The starting design was a 66-residue minibinder against a SAF domain-containing protein from Cellulomonas. All structures and outcomes here were computed rather than measured, with each effect coming from a comparison of predicted interfaces.

Target: MARGVGQRPHAVVVLARDVPYGATLTEQDLTVGDVALDPTIESIPAEQLEGLVGQVAGATLVVGSVLAPAQVGPAGPPLAGEVLVPLPLEPARMPAGGLTAGDRLLVVDTPAAQAEPPKETPVTLEASVARVGAPDLNGVVVVDLVAAAEDGPALAARAATGRFALVVLPAGEER

Starting design: NQRRQFARNNRRMIRRARRELRRSDDGRVTVRARSGGYDYVMRARRDDDSRDDDVFLEDFRIRPRQ

Modelled complex:
């Protein structure tokens, strides 16, 4: 029973394996899927696959997902209007589930250890993870954060003092 | 919407493929499912360039159910 024109399969580009936010696409990252799509769903025709090699993932790309044109581009993070801030994390500060590229965070300003509880709502800054480094010999991981350019100095100050806490936000479904 | 439905179903199928690949002698599996008026077929192999639980998707189809 036909469901309309958007129900016919089309050969489109699909992720053959996971690609982190900010990574450069290789031929091995991509494959072809024959997928019945609603015409309003953005996809890339399979014949354009080779032109995607060398482009950069502007979102975390998950194996089996249909690649949309908005999810790739010629430049990686930080994009125009953004900055990248390295944040060293000691093991105790790392979420138990770890961090991965594309994760969204709030970086919450915290008072000095002996300070009284804050009387005002703590200042928070939003950031996304661009990349997570390997642990050093002490287990410290440098996480590259991407944020709006105006937030860069505040984030860098928090990274330098170590007076911050992380809140992991829900994953975005339409990046 | 259709993108979210497919993404959820694809994640489930990839998890199943990963489990089956751990037991596969030739490092390949075909996973089939029916959901939401669609038939799904995935062909996957073990990604030898990474850890044992990684999946490489070779082929993928989603078709309306007859």
């Amino acid at each position: 029973m036909a469901r309309g024109v958007g129900q016919r399969p089309h050969a489109v580009v699909v992720l053959a394996r996971d690609v982190p936010y900010g990574a450069t696409l290789t031929e091995q990252d991509l494959t072809v899927g024959d997928v019945a799509l609603d015409p309003t769903i953005e996809s890339i025709p399979a014949e354009q696959l080779e032109g995607l090699v060398g482009q950069v993932a502007g979102a975390t790309l998950v194996v089996g997902s249909v690649l949309a044109p908005a999810q790739v581009g010629p430049a990686g993070p930080p994009l125009a209007g953004e900055v990248l801030v390295p944040l060293p994390l000691e093991p105790a500060r790392m979420p138990a589930g770890g961090l991965t590229a594309g994760d969204r965070l709030l970086v919450v300003d915290t008072p000095a250890a002996q300070a009284e509880p804050p009387k005002e709502t703590p200042v928070t800054l939003e950031a996304s993870v661009a990349r997570v480094g390997a642990p050093d010999l002490n287990g410290v991981v440098v996480v590259d954060l991407v944020a709006a350019a105006e937030d860069g100095p505040a984030l860098a100050a928090r990274a330098a003092t170590g007076r911050f806490a992380l809140v992991v936000l829900p994953a975005g479904e339409e990046r | 919407n259709q993108r979210r439905q497919f993404a959820r179903n694809n994640r489930r199928m990839i998890r199943r493929a990963r489990r089956e690949l751990r037991r596969s002698d030739d490092g390949r599996v075909t996973v089939r499912a029916r959901s939401g008026g669609y038939d799904y077929v995935m062909r996957a192999r073990r990604d030898d360039d990474s850890r044992d639980d990684d999946v490489f998707l070779e082929d993928f189809r989603i078709r309306p159910r007859q």

The binder met the target with its first helix and third strand. On the helix, Q2, F6 and I14 rested against the target's L37, V35 and V63, respectively. Along the strand, L57, E58, F60 and I62 made backbone hydrogen bonds to the target's A16, T31, D34 and A36. The binder's R63 formed a salt bridge with the target's D34, and its D47 formed another with the target's R17.

## Mutant 1: L57K

With L57K, the predicted complex seemed far more loosely bound. The binder's L57, on the third strand, had rested against the target's A16 and shared a backbone hydrogen bond with it. The mutant could not be placed reliably, so its contacts were unknown. A charged lysine was probably a poor match for the nonpolar surface there, and the starting design was kept.

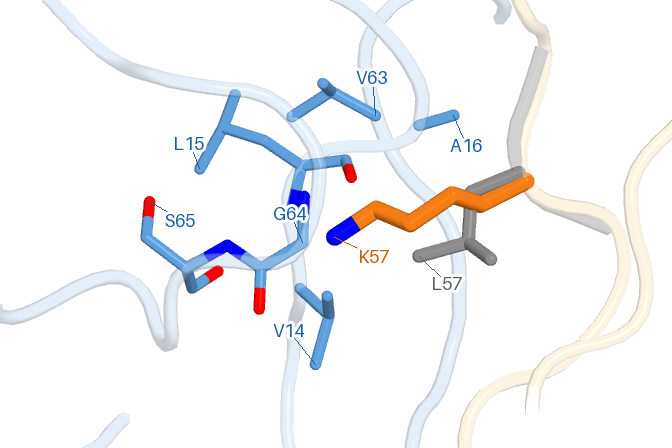
L57K overlaid on the earlier design's pose, with the old side chain gray, the new one orange and the target's residues, including V14, A16 and V63, blue. The close-ups each come from a single predicted structure, whose polar contacts are dashed; the text counts only contacts that most of the models share.

## Mutant 2: Y38S/L57F

Next came Y38S/L57F, predicted to be a far looser binder than the starting design. The binder's Y38, on the second strand, had hydrogen-bonded to the target's Q7. Serine may have been too short to do so, and phenylalanine too bulky beside the target's A16. With two replacements and no dependable model of the complex, neither could be singled out, and both were dropped.

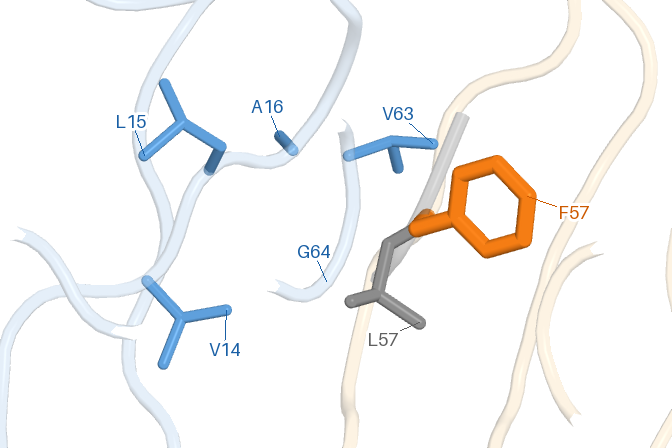
L57F overlaid on the earlier design's pose, near the target's L15, A16 and V63.

## Mutant 3: R3S

For R3S, predicted affinity was about unchanged. The helix residue R3 had hydrogen-bonded to the backbone of the target's E42 and V66. Serine only grazed the target's I41, and the binder's Q2 lost its contact with that residue. The arginine's bonds apparently contributed little, and the starting design stayed in place.

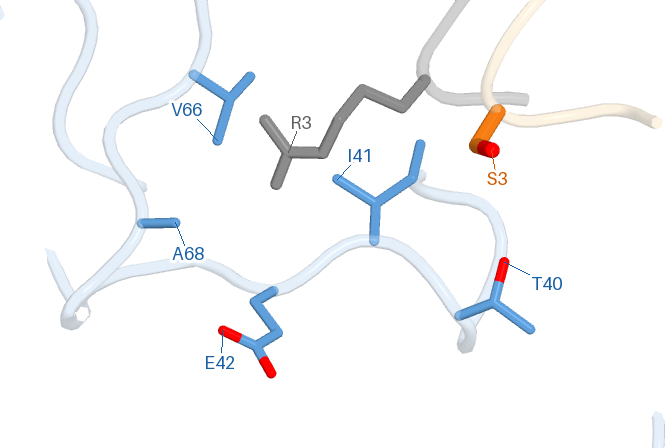
R3S beside the target's I41, E42 and V66.

## Mutant 4: F6Y/F56V

With F6Y/F56V, the modelled complex seemed more tightly bound. On the helix, F6 had touched the target's V35 and L37, whereas tyrosine, an aromatic ring with an added hydroxyl, lay against L37 and V66. On the third strand, F56 had touched the target's A16 and Q28, whereas the smaller valine met R17. The binder's R45 also came close to R17, a potentially repulsive pairing.

Valine's preference for strands or the ring's new position may have helped, but the credit could not be divided. This mutant became the best design so far.

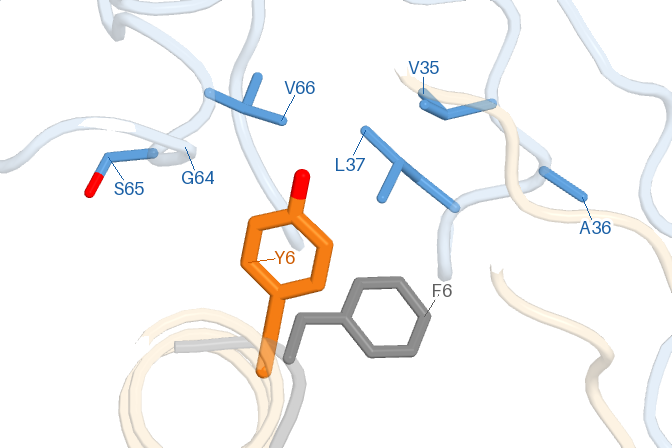
F6Y among the target's V35, L37, G64 and V66.

## Mutant 5: R61L

The replacement R61L gave a looser predicted binder than the best design so far. The strand residue R61 had only brushed the target's D34, and leucine packed against it. A nonpolar group beside a carboxylate can hinder its hydration, which may explain why closer contact did not help. Arginine was retained.

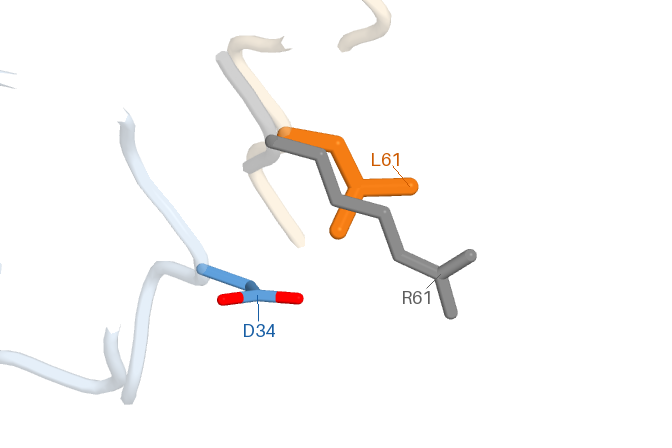
R61L next to the target's D34.

## Mutant 6: Q2Y

Predicted affinity declined with Q2Y. At the start of the helix, Q2 had lain against the target's D38 and I41. Tyrosine kept both contacts and added L37, but the binder's V56 lost touch with the target's R17. The larger ring may have shifted the binder at the expense of that distant contact. It was not carried forward.

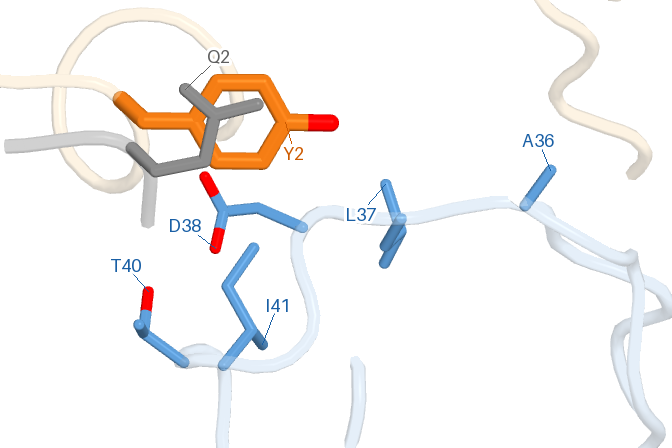
Q2Y near the target's L37, D38 and I41.

## Mutant 7: R3S/P64R

With R3S/P64R, the computed complex seemed more loosely bound. The binder's position 3 made only glancing contact before and after. At the end of the third strand, P64 had sat against the target's A36, which arginine hardly reached. The binder's R63 also lost contact with the target's P9, although N10 gained one with the target's G64.

Since R3S alone had been neutral in the starting design, P64R was the likelier cause, perhaps because rigid proline had steadied the strand's end. Both were discarded.

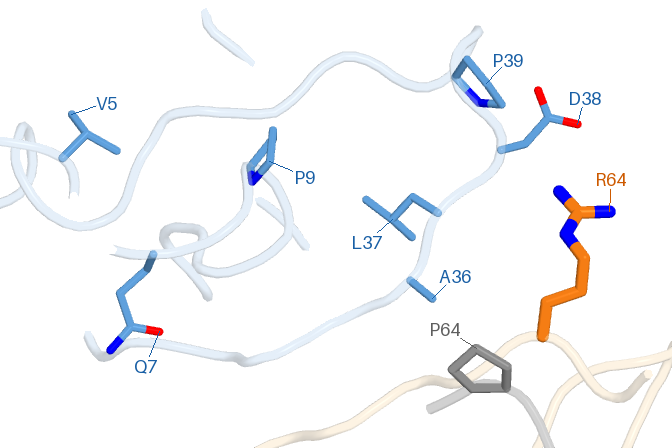
P64R near the target's Q7, P9 and A36.

## Mutant 8: Q2E/Y6F

The pair Q2E/Y6F was predicted to bind more loosely than the best design so far. Glutamate exchanged Q2's packing on the target's D38 and I41 for a negative charge close to the acidic D38. Phenylalanine at the binder's position 6 kept the target's L37 but lost V66, while the binder's L57 gained contact with the target's T31. Repulsion, reduced helix packing or both could have been responsible, and neither replacement was kept.

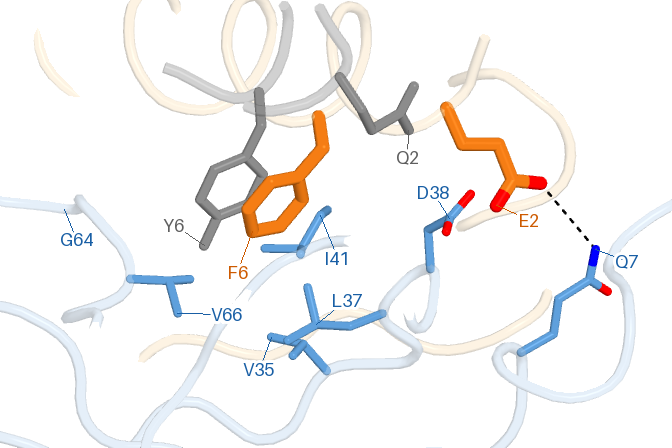
Q2E and Y6F with the target's L37, D38, I41 and V66.

## Mutant 9: R63M

For R63M, predicted affinity fell. The strand residue R63 had both packed against the target's P9 and formed a salt bridge with D34. Methionine preserved the packing but had no charge for the bridge. Elsewhere, the binder's N10 and R61 gained contacts, while V56 lost the target's R17. The result suggested that a long nonpolar chain supplied only part of what arginine offered, so R63 stayed.

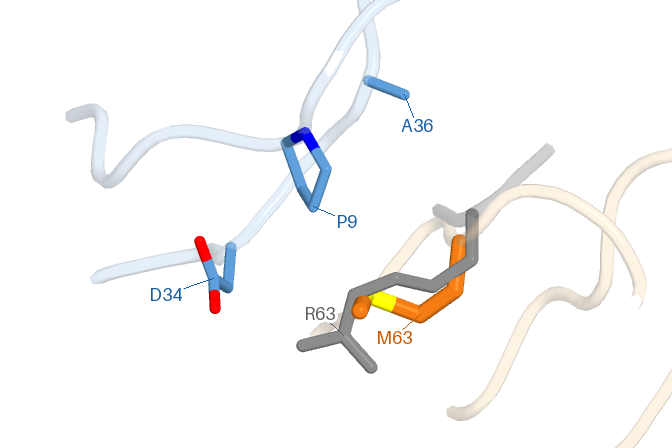
R63M with the target's P9, D34 and A36.

## Mutant 10: R61G/R63H

With R61G/R63H, the modelled complex again seemed more loosely bound. Glycine, like R61, scarcely met the target's D34. Histidine kept the contact with the target's P9 and hydrogen-bonded to D34 and its backbone, but the salt bridge was gone. The binder's Q2 also lost the target's D38. Hydrogen bonds may have been a poor substitute for the charge pair, or flexible glycine may have loosened the strand. Both were set aside.

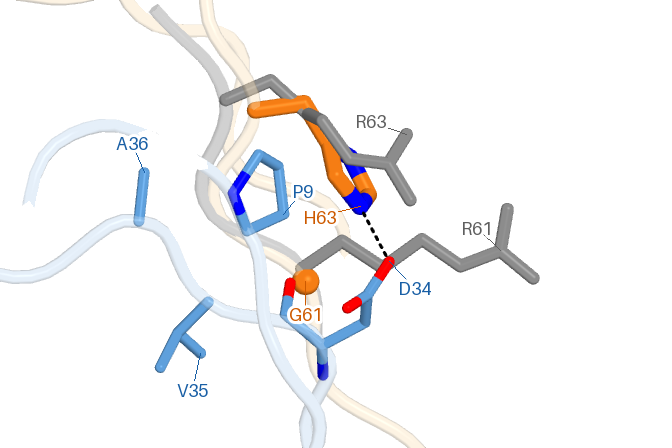
R61G and R63H near the target's P9 and D34.

## Mutant 11: V41E/L57V

The combination V41E/L57V yielded a tighter predicted binder than the best design so far. The binder's position 41, on the second strand, had no consistent target contact with either side chain. V57 kept the backbone bond to the target's A16, but its side chain now met the target's V63. The binder's V56 gained contact with A16, and N10 moved its hydrogen bond from the backbone of the target's G64 to that of V63, while packing against G64.

A compact valine may have let the strand settle better, although an indirect effect of V41E could not be excluded. Both were carried forward.

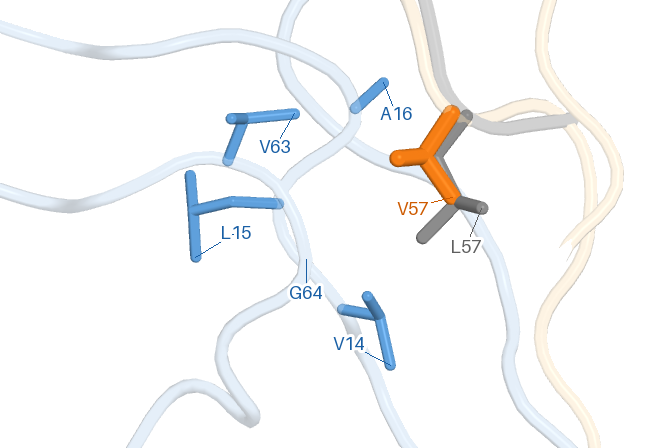
L57V among the target's V14, A16, V63 and G64.

## Mutant 12: V57I/R63Q

Predicted affinity dropped sharply with V57I/R63Q. Isoleucine made the same contacts as V57, with the target's A16 and V63. Glutamine, however, lost R63's salt bridge and backbone hydrogen bond to the target's D34, and only skimmed P9 and A36. The binder's V56 also lost the target's A16, and E58 lost its bond to T31. Removing the arginine was a plausible cause, but isoleucine's extra bulk might also have disturbed the neighboring residues. Neither was kept.

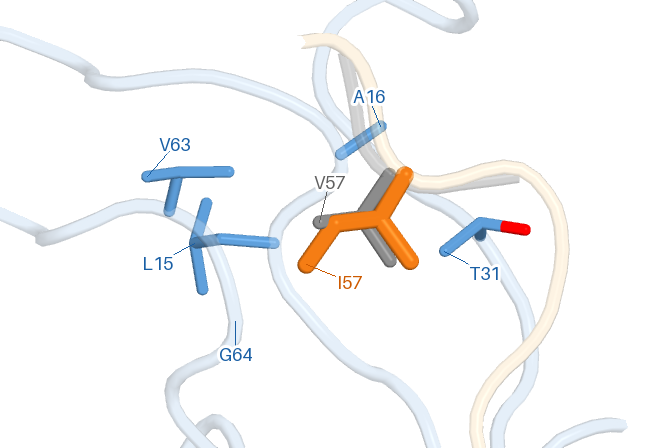
V57I near the target's A16, T31 and V63.

## Mutant 13: E58R/R63K

With E58R/R63K, the predicted complex seemed far more loosely bound. The binder's position 58 kept its backbone bond to the target's T31 despite the charge reversal. Lysine at position 63 remained positive, yet lost the bonds to the target's D34 and made only slight contact with P9. Arginine's reach and flat, multi-donor tip may have mattered beyond its charge, though E58R could have shared the blame. Both were dropped.

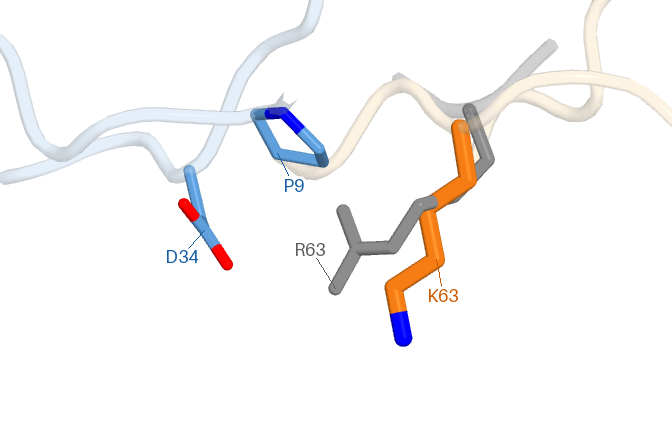
R63K near the target's P9 and D34.

## Mutant 14: F60L

The single replacement F60L gave a tighter predicted binder than the best design so far. Midway along the third strand, F60 had retained its backbone bond to the target's D34 but no longer showed its original packing on V14 and V35. Leucine kept the bond and restored both contacts, probably because its smaller, branched side chain fitted better against the two valines. It was carried forward.

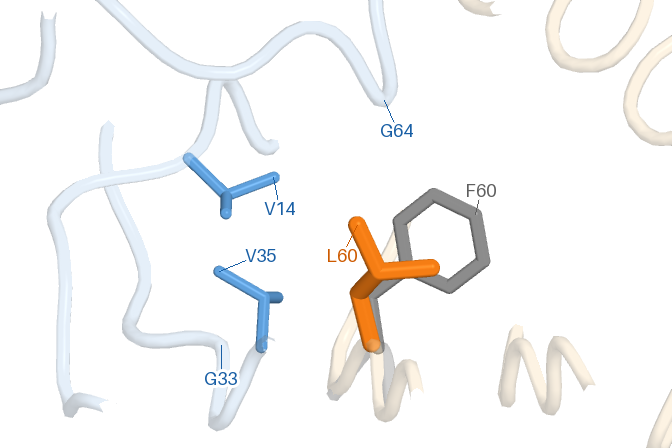
F60L with the target's V14, G33 and V35.

## Mutant 15: R61E

For R61E, predicted affinity stayed about the same. Glutamate, like arginine, hardly touched the target's D34. This suggested that positive charge was not needed at the binder's position 61, and that leucine's earlier cost had more to do with its nonpolar character. R61 was left in place.

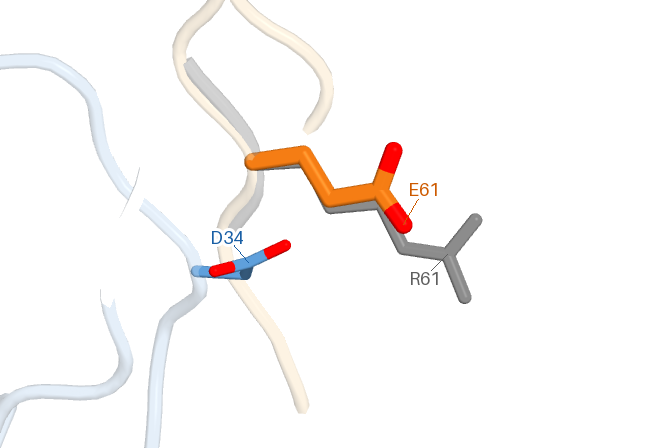
R61E beside the target's D34.

## What the predictions favored

The best design overall was mutant 14, carrying F6Y/V41E/F56V/L57V/F60L. Its interface was modelled with confidence, and it was predicted to bind far better than the starting design.

Final design: NQRRQYARNNRRMIRRARRELRRSDDGRVTVRARSGGYDYEMRARRDDDSRDDDVVVEDLRIRPRQ

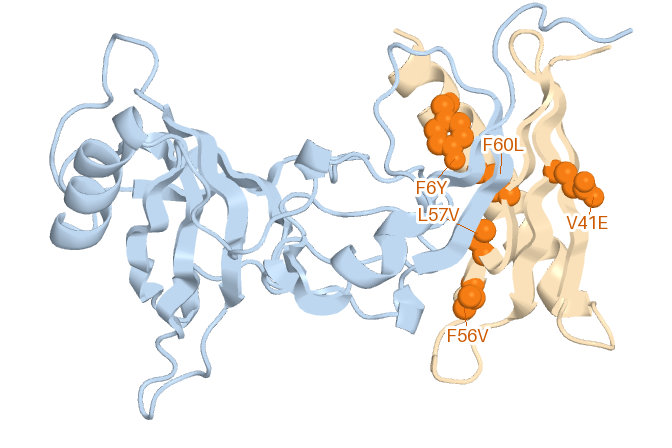
The final complex, with the target pale blue, the binder pale orange and the side chains that differ from the start as orange spheres.

The predictions favored a binder strand hydrogen-bonded to the target's A16, T31, D34 and A36, carrying modest aliphatic side chains. V56 lay against the target's A16 and R17, V57 against V63 and G64, L60 against V14 and V35, and I62 against V35. Of these, only leucine's benefit was shown by a single replacement. At the strand's end, the models preferred arginine at the binder's position 63, spanning the target's P9 and D34, followed by proline against A36.

On the helix, the favored design had Q2 against the target's D38 and I41, Y6 along the G64–V66 loop, and N10 and I14 at V63. The binder's position 3 tolerated serine, and position 61 accepted either charge.

The predictions argued against lysine at the binder's position 57, leucine at 61, tyrosine at 2 and any of the tested substitutes for R63. Less certainly, because they were tried only in pairs, they also disfavored an aromatic ring at 57, an acid at 2 and the loss of P64.